# Reading a nanobody interface with a bacterial HicB family protein

The target, a HicB family protein: MKNMMEYEGYFGSVNYNDEDEVFYGKVEYIRSLISYEGHDVPSLKANFQEAVDDYLVICKDQGIEPEKPFKGSFNIRTGSDLHRQAAIAAQQRGMNLNKFIAEAIKEYLK

The starting binder, a nanobody: EVQLLESGGGEVQPGGSLRLSCAASGFLLSINRNSWYRQAPGKQREWVSTIGLLGGLKYAESVKGRFTISRDNAKNTLYLQMSSLRAEDTAVYYCATRVTTVSGGLITIQTYWGQGTLVTVKP

Modelled complex:
Amino acid sequence: MKNMMEYEGYFGSVNYNDEDEVFYGKVEYIRSLISYEGHDVPSLKANFQEAVDDYLVICKDQGIEPEKPFKGSFNIRTGSDLHRQAAIAAQQRGMNLNKFIAEAIKEYLK
Amino acid sequence: EVQLLESGGGEVQPGGSLRLSCAASGFLLSINRNSWYRQAPGKQREWVSTIGLLGGLKYAESVKGRFTISRDNAKNTLYLQMSSLRAEDTAVYYCATRVTTVSGGLITIQTYWGQGTLVTVKP
Repeated sequence: MKNMMEYEGYFGSVNYNDEDEVFYGKVEYIRSLISYEGHDVPSLKANFQEAVDDYLVICKDQGIEPEKPFKGSFNIRTGSDLHRQAAIAAQQRGMNLNKFIAEAIKEYLK
Repeated sequence: EVQLLESGGGEVQPGGSLRLSCAASGFLLSINRNSWYRQAPGKQREWVSTIGLLGGLKYAESVKGRFTISRDNAKNTLYLQMSSLRAEDTAVYYCATRVTTVSGGLITIQTYWGQGTLVTVKP
């Protein structure tokens, strides 16, 4: 990811607040709000990595499956009619529904 | 309401000792990462010491062997025992906690700061 720190498969944003002379950011592409700050680049990186480590420890302690950005797997709700149409279209093309949906997303992103 | 309140600062002669306290309310220190920072006049705030989530203790090189971080879970209070104090230890000392909230399977981690307590080591 461009202009982000990366650690253990997580991505951290980097921002600067001139009024407070502080770098800050959060872990991106997950729903949890995992924030960090630092007063220079080395401390910002260290605090990002610590925040990710702390998040993983807390998930284990709480019995929560850690969120992962871009796992390649997600749930959608389409309603019954669109679900039926997608299933029929996938069958007609000789592919399973997952593959059909992935191709449809790829085509839409063009 | 999350609050951190430092106390125990004051004036001390070189070579002296002080014990700083940080009383926490609205959350438990024992399940969060707790740190001390300090800021000398005209300088950026710098890290001093941390108790990690698993209890590991870490110290900045400048204070190793002189400062001891500890926590009393029953009193929900973080301490910094400072000894062999030097003029360069003069600063406002801040307690900081990376507080975790869990709700609906989502985790929020944010850093909260106390107001600081002044430590002055006389020249």

The site on the target combines a strand, including Leu33 to Ser35, with a helical face spanning Asn47 to Gln62. That face has an acidic patch, Glu50 and Asp54, beside the largely hydrophobic Tyr55, Val57 and Ile58. The nanobody's CDR3 loop hydrogen-bonds along the strand and lays side chains against the helix, which CDR1 and CDR2 also reach.

Residues are numbered sequentially along each chain, not by an antibody scheme. All structures and effects on binding described here are computed predictions, not laboratory measurements. Each design is compared with the incumbent, the best design so far.

## 1. Thr100→Phe

Thr100 in CDR3 rests against the target's Ile58. What happens with an aromatic ring in its place?

Result: The design ranks far worse than the start, which remains the incumbent. No reliable binding arrangement is predicted, perhaps because the rigid ring is too bulky to fit beside the helix.

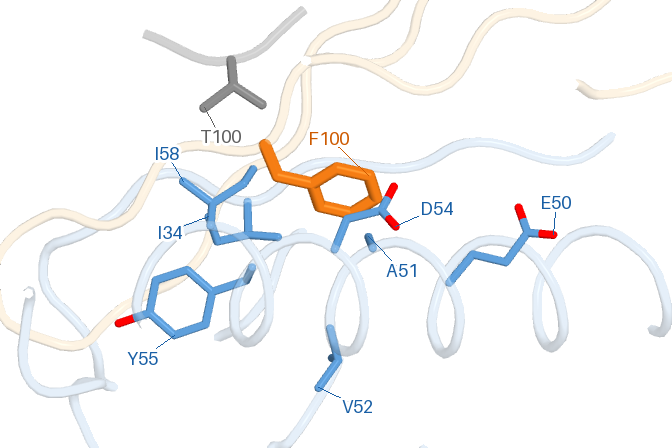
Thr100→Phe laid onto the earlier pose, with the old side chain gray, the new one orange and target residues, including Asp54, Tyr55 and Ile58, blue. These views use one predicted model apiece and draw its polar contacts as dashes; some don't hold up in repeat predictions, and the text doesn't count them.

## 2. Leu106→Gly

Leu106, also in CDR3, lies against Arg31 in a target loop. What does removing its side chain do?

Result: It scores below the incumbent. Gly106 only grazes target Ser32, and the binder's Ile107 loses its packing with target Ile58, Cys59 and Ile64. Leucine may help hold this stretch of CDR3 in position.

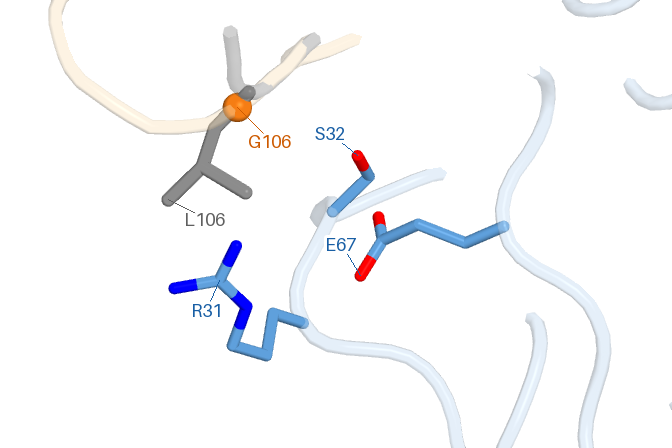
Leu106→Gly beside target Arg31, Ser32 and Glu67.

## 3. Leu53→Asn

In CDR2, Leu53 touches Asp54, Val57 and Ile58 on the target helix. How does a polar residue of similar size compare?

Result: The two rank about level, and leucine stays. Asn53 makes no lasting target contact, while the binder's Gln110 now meets target Leu33. The leucine's packing seems dispensable, or is offset by that new contact.

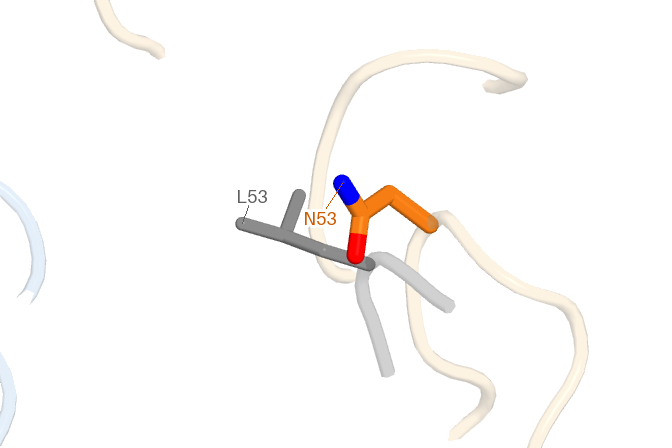
Leu53→Asn, with the old binder laid onto the new pose and no target residue near enough to draw.

## 4. Lys58→His

Lys58 in CDR2 has no persistent contact with the target. Does histidine make a difference?

Result: The ranking is essentially unchanged, and the incumbent stands. His58 does not engage the target either, which probably explains the indifference.

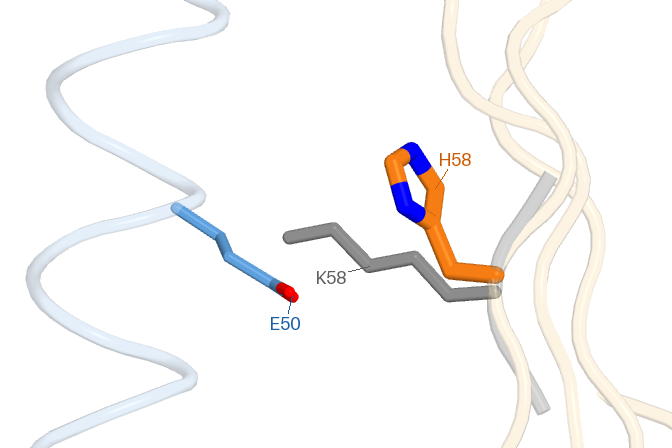
Lys58→His, shown with target Glu50.

## 5. Arg98→Met

Arg98 in CDR3 forms salt bridges with the target's Glu50 and Asp54. What follows from trading its charge for a flexible, nonpolar chain?

Result: This design scores above the incumbent and replaces it. Met98 settles against target Ala51, and the binder's framework Trp113 gains contact with target His39. A likely reading is that this spot suits hydrophobic packing, while the binder's Arg33 already supplies a partner for the acidic patch.

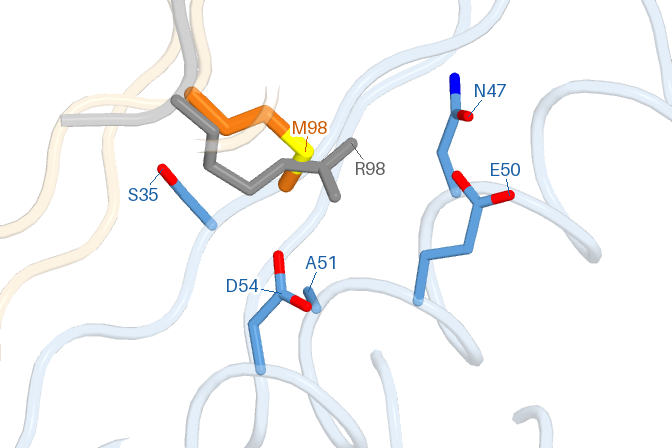
Arg98→Met among target Ser35, Asn47, Glu50, Ala51 and Asp54.

## 6. Arg33→Gly

Arg33 in CDR1 leans on target Glu50 and forms salt bridges with it and Asp54. With Met98 carried forward, how does glycine fare here?

Result: It falls far below the incumbent. Gly33 hardly reaches either acidic residue. With arginine already gone from binder position 98, the patch presumably lacks a positive partner.

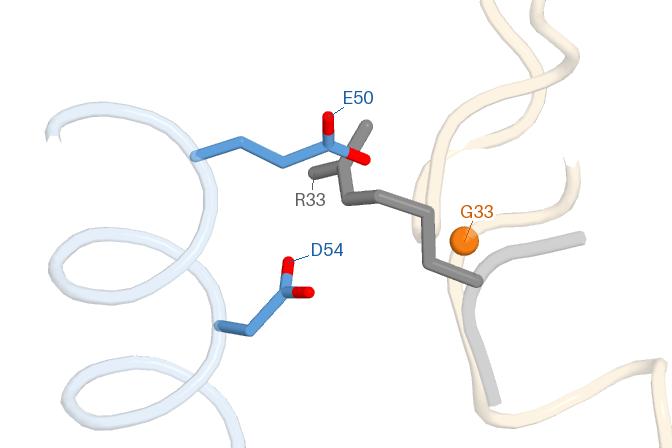
Arg33→Gly opposite target Glu50 and Asp54.

## 7. Leu53→Glu

The binder's Leu53 still sits against target Asp54, Val57 and Ile58. What does a negative charge do there?

Result: The design ranks far worse, and the prediction settles on no dependable complex. Since neutral asparagine is tolerated, charge is the likely cause: the carboxylate would lie near the acidic Asp54 and a hydrophobic surface.

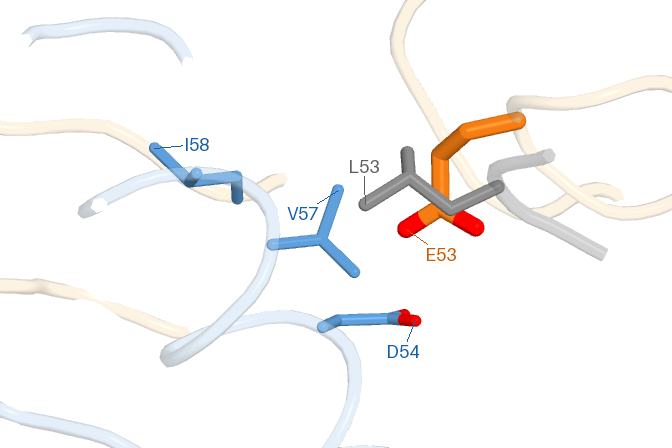
Leu53→Glu laid onto the earlier pose, near target Asp54, Val57 and Ile58.

## 8. Ile31→Lys

Ile31 in CDR1 makes no consistent target contact. Does lysine in its place matter?

Result: The design ranks better and becomes the incumbent, carrying Lys31 with Met98. Lys31 has no consistent contact either, although the binder's Thr111 now touches target Glu37. Added positive charge may complement the acidic site from a distance, but the contacts do not clearly explain the gain.

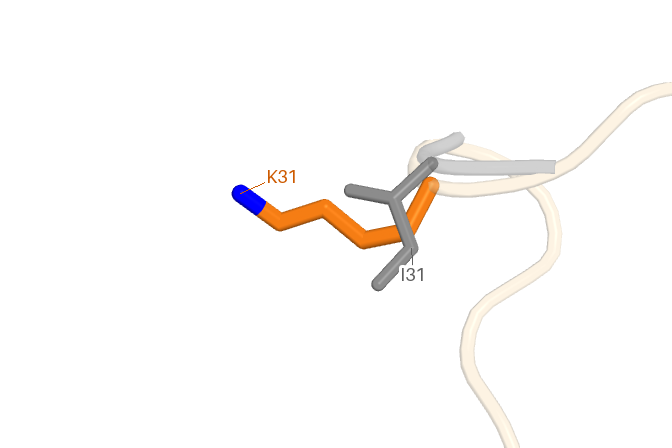
Ile31→Lys, with no target residue close enough to show.

## 9. Ile107→Glu

Ile107 in CDR3 nestles among target Ile34, Tyr55, Ile58, Cys59 and Ile64, while its backbone hydrogen-bonds to target Ser32 and Leu33. Where does glutamate rank?

Result: Far below the incumbent, with no trustworthy placement on the target. Burying a carboxylate among mostly nonpolar groups would strip away its water with little in return, which is probably the cost here.

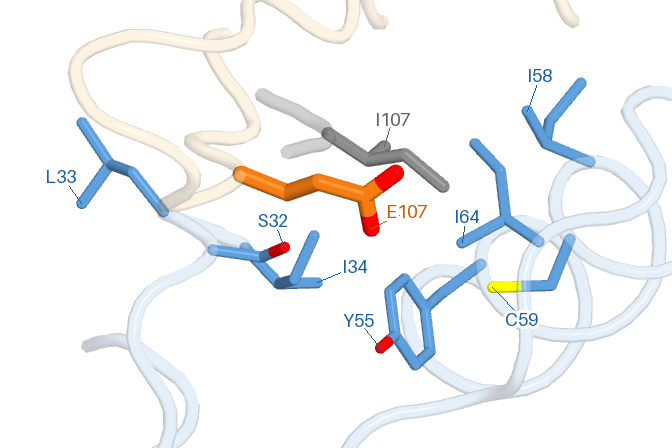
Ile107→Glu laid onto the earlier pose, amid target Ile34, Tyr55, Ile58, Cys59 and Ile64.

## 10. Leu53→Arg

Return to the binder's Leu53, in contact with target Asp54, Val57 and Ile58. What about a positive charge?

Result: Arginine scores far below leucine. Arg53 merely brushes target Ile58 and forms no salt bridge with Asp54, though the binder's Gln110 picks up target Leu33. Taken with asparagine and glutamate, this suggests that the position accepts modest, neutral side chains but resists longer ones of either charge.

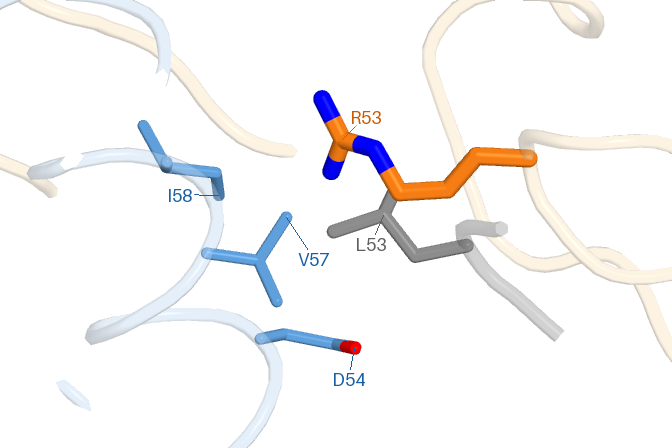
Leu53→Arg beside target Asp54, Val57 and Ile58.

## 11. Leu106→His

Leu106 in CDR3 has target Arg31 as its packing partner. How does a polar ring compare?

Result: Histidine ranks worse. His106 still lies against Arg31, so the contacts alone do not account for the drop. Since glycine also trails, leucine's shape or hydrophobicity may be what counts.

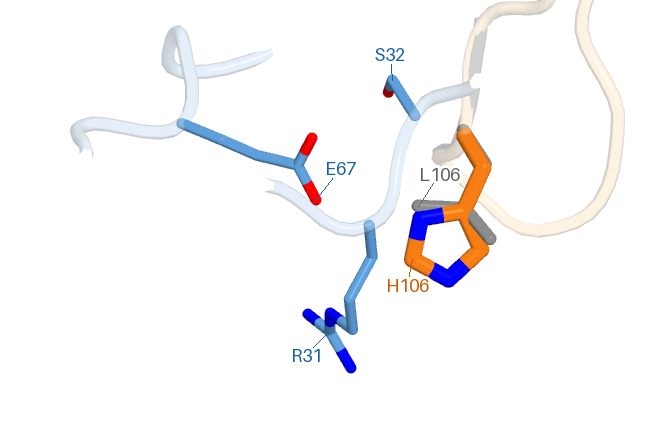
Leu106→His near target Arg31, Ser32 and Glu67.

## 12. Thr108→Ile

Thr108 in CDR3 touches Leu33 on the target strand. What comes of keeping its branched shape but making it nonpolar?

Result: The design scores about even with the incumbent and is not kept. Ile108 meets the same Leu33, so extra hydrophobic surface apparently adds little.

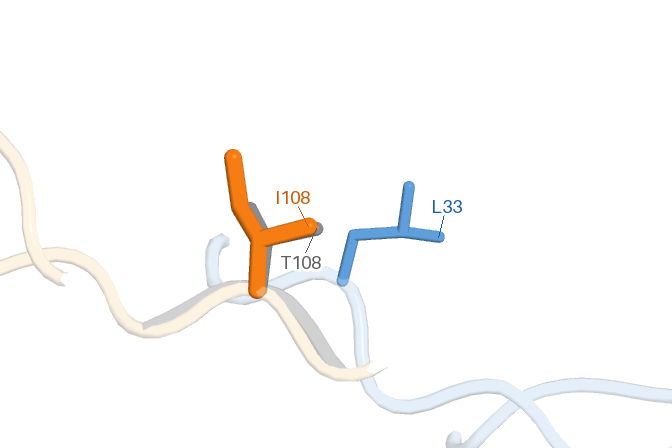
Thr108→Ile alongside target Leu33.

## 13. Ile107→Arg

The binder's Ile107 occupies the hollow lined by target Ile34, Tyr55, Ile58, Cys59 and Ile64. How does arginine, a long chain with a charged tip, do there?

Result: It ranks far worse, and no convincing complex emerges. Both charges now fare badly here, pointing to a need for a nonpolar side chain, though arginine's length may also interfere.

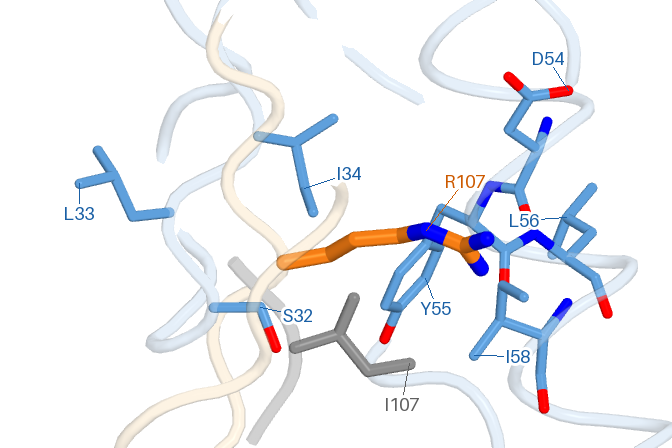
Ile107→Arg laid onto the earlier pose, with target residues including Ile34, Asp54, Tyr55 and Ile58.

## 14. Thr100→Ile

Thr100 in CDR3 still meets target Ile58. What if it becomes isoleucine?

Result: The ranking holds roughly steady, so threonine remains. Ile100 keeps the contact with Ile58, and the binder's Tyr37 gains a hydrogen bond to target Asn47. Set beside phenylalanine, this suggests that size and shape matter more here than polarity.

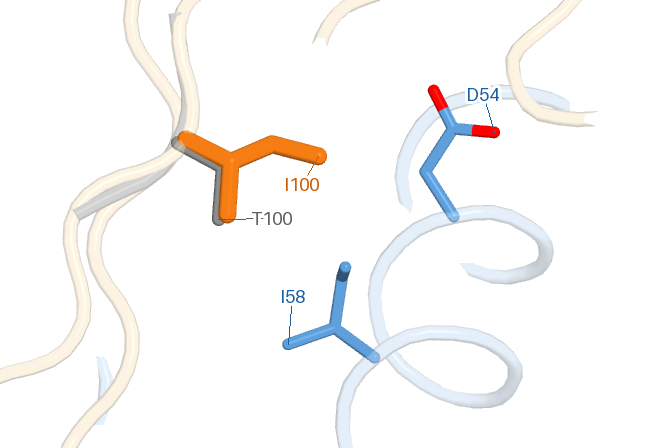
Thr100→Ile next to target Asp54 and Ile58.

## 15. Gly105→Ser

Gly105 in CDR3 only skims the target's Ile64. What does adding a small side chain do?

Result: Serine scores on a par with glycine, and the incumbent stays. Ser105 makes only glancing contact with target Arg31, Ser32 and Ile64, apparently too light to matter.

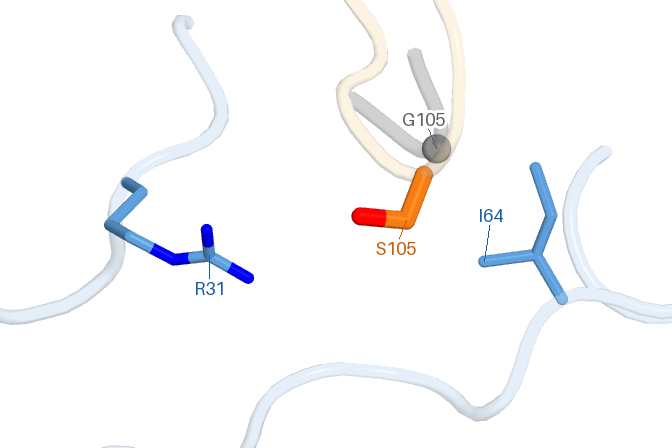
Gly105→Ser near target Arg31 and Ile64.

## 16. Arg33→Pro

The binder's Arg33 continues to pair its charge with target Glu50 and Asp54. How does the compact, rigid proline rank?

Result: It scores far below the incumbent. Pro33 scarcely touches those residues, and the binder's Thr111 loses target Glu37, although Met98 gains contact with target Glu50. Proline may strain the backbone, but glycine's similar outcome makes the missing salt bridges the likelier cause.

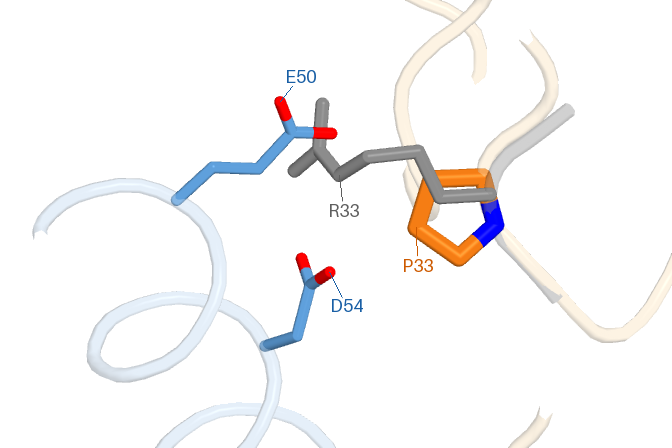
Arg33→Pro facing target Glu50 and Asp54.

## What this target wants from a binder

The best design carries Ile31→Lys/Arg98→Met and ranks far better than the start, with a confidently predicted interface.

Its sequence: EVQLLESGGGEVQPGGSLRLSCAASGFLLSKNRNSWYRQAPGKQREWVSTIGLLGGLKYAESVKGRFTISRDNAKNTLYLQMSSLRAEDTAVYYCATMVTTVSGGLITIQTYWGQGTLVTVKP

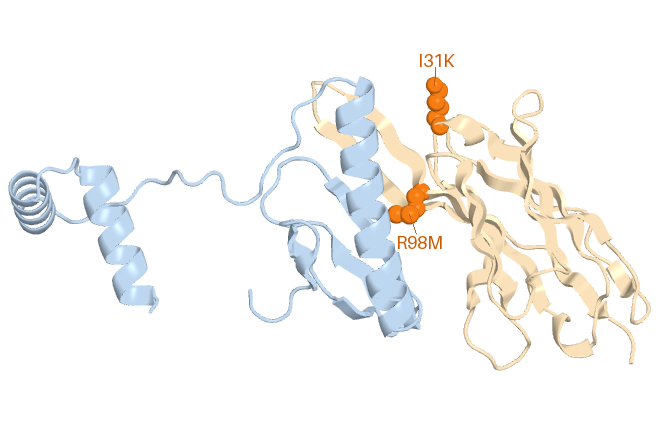
The whole final complex, target pale blue and binder pale orange, with the changed side chains Lys31 and Met98 as orange spheres.

The predictions favor a CDR3 that pairs with the target strand through the backbones of Ile107 and Ile109, while their nonpolar side chains pack around target Ile34 and Tyr55. The role of Ile109 rests on modelled contacts alone, since no design varies it. Nearby, leucine is preferred at binder position 106, and a compact, branched threonine or isoleucine at 100.

At the acidic patch, the predictions favor the binder's Arg33 for salt bridges, with the nonpolar Met98 against target Ala51. Lysine ranks above isoleucine at binder position 31 despite lacking a stable contact, and position 53 does best with a neutral residue such as leucine or asparagine.

For predicted binding, the changes to avoid in the nanobody are a charge of either sign at 53 or 107, a bulky ring at 100, glycine or histidine at 106, and the loss of Arg33.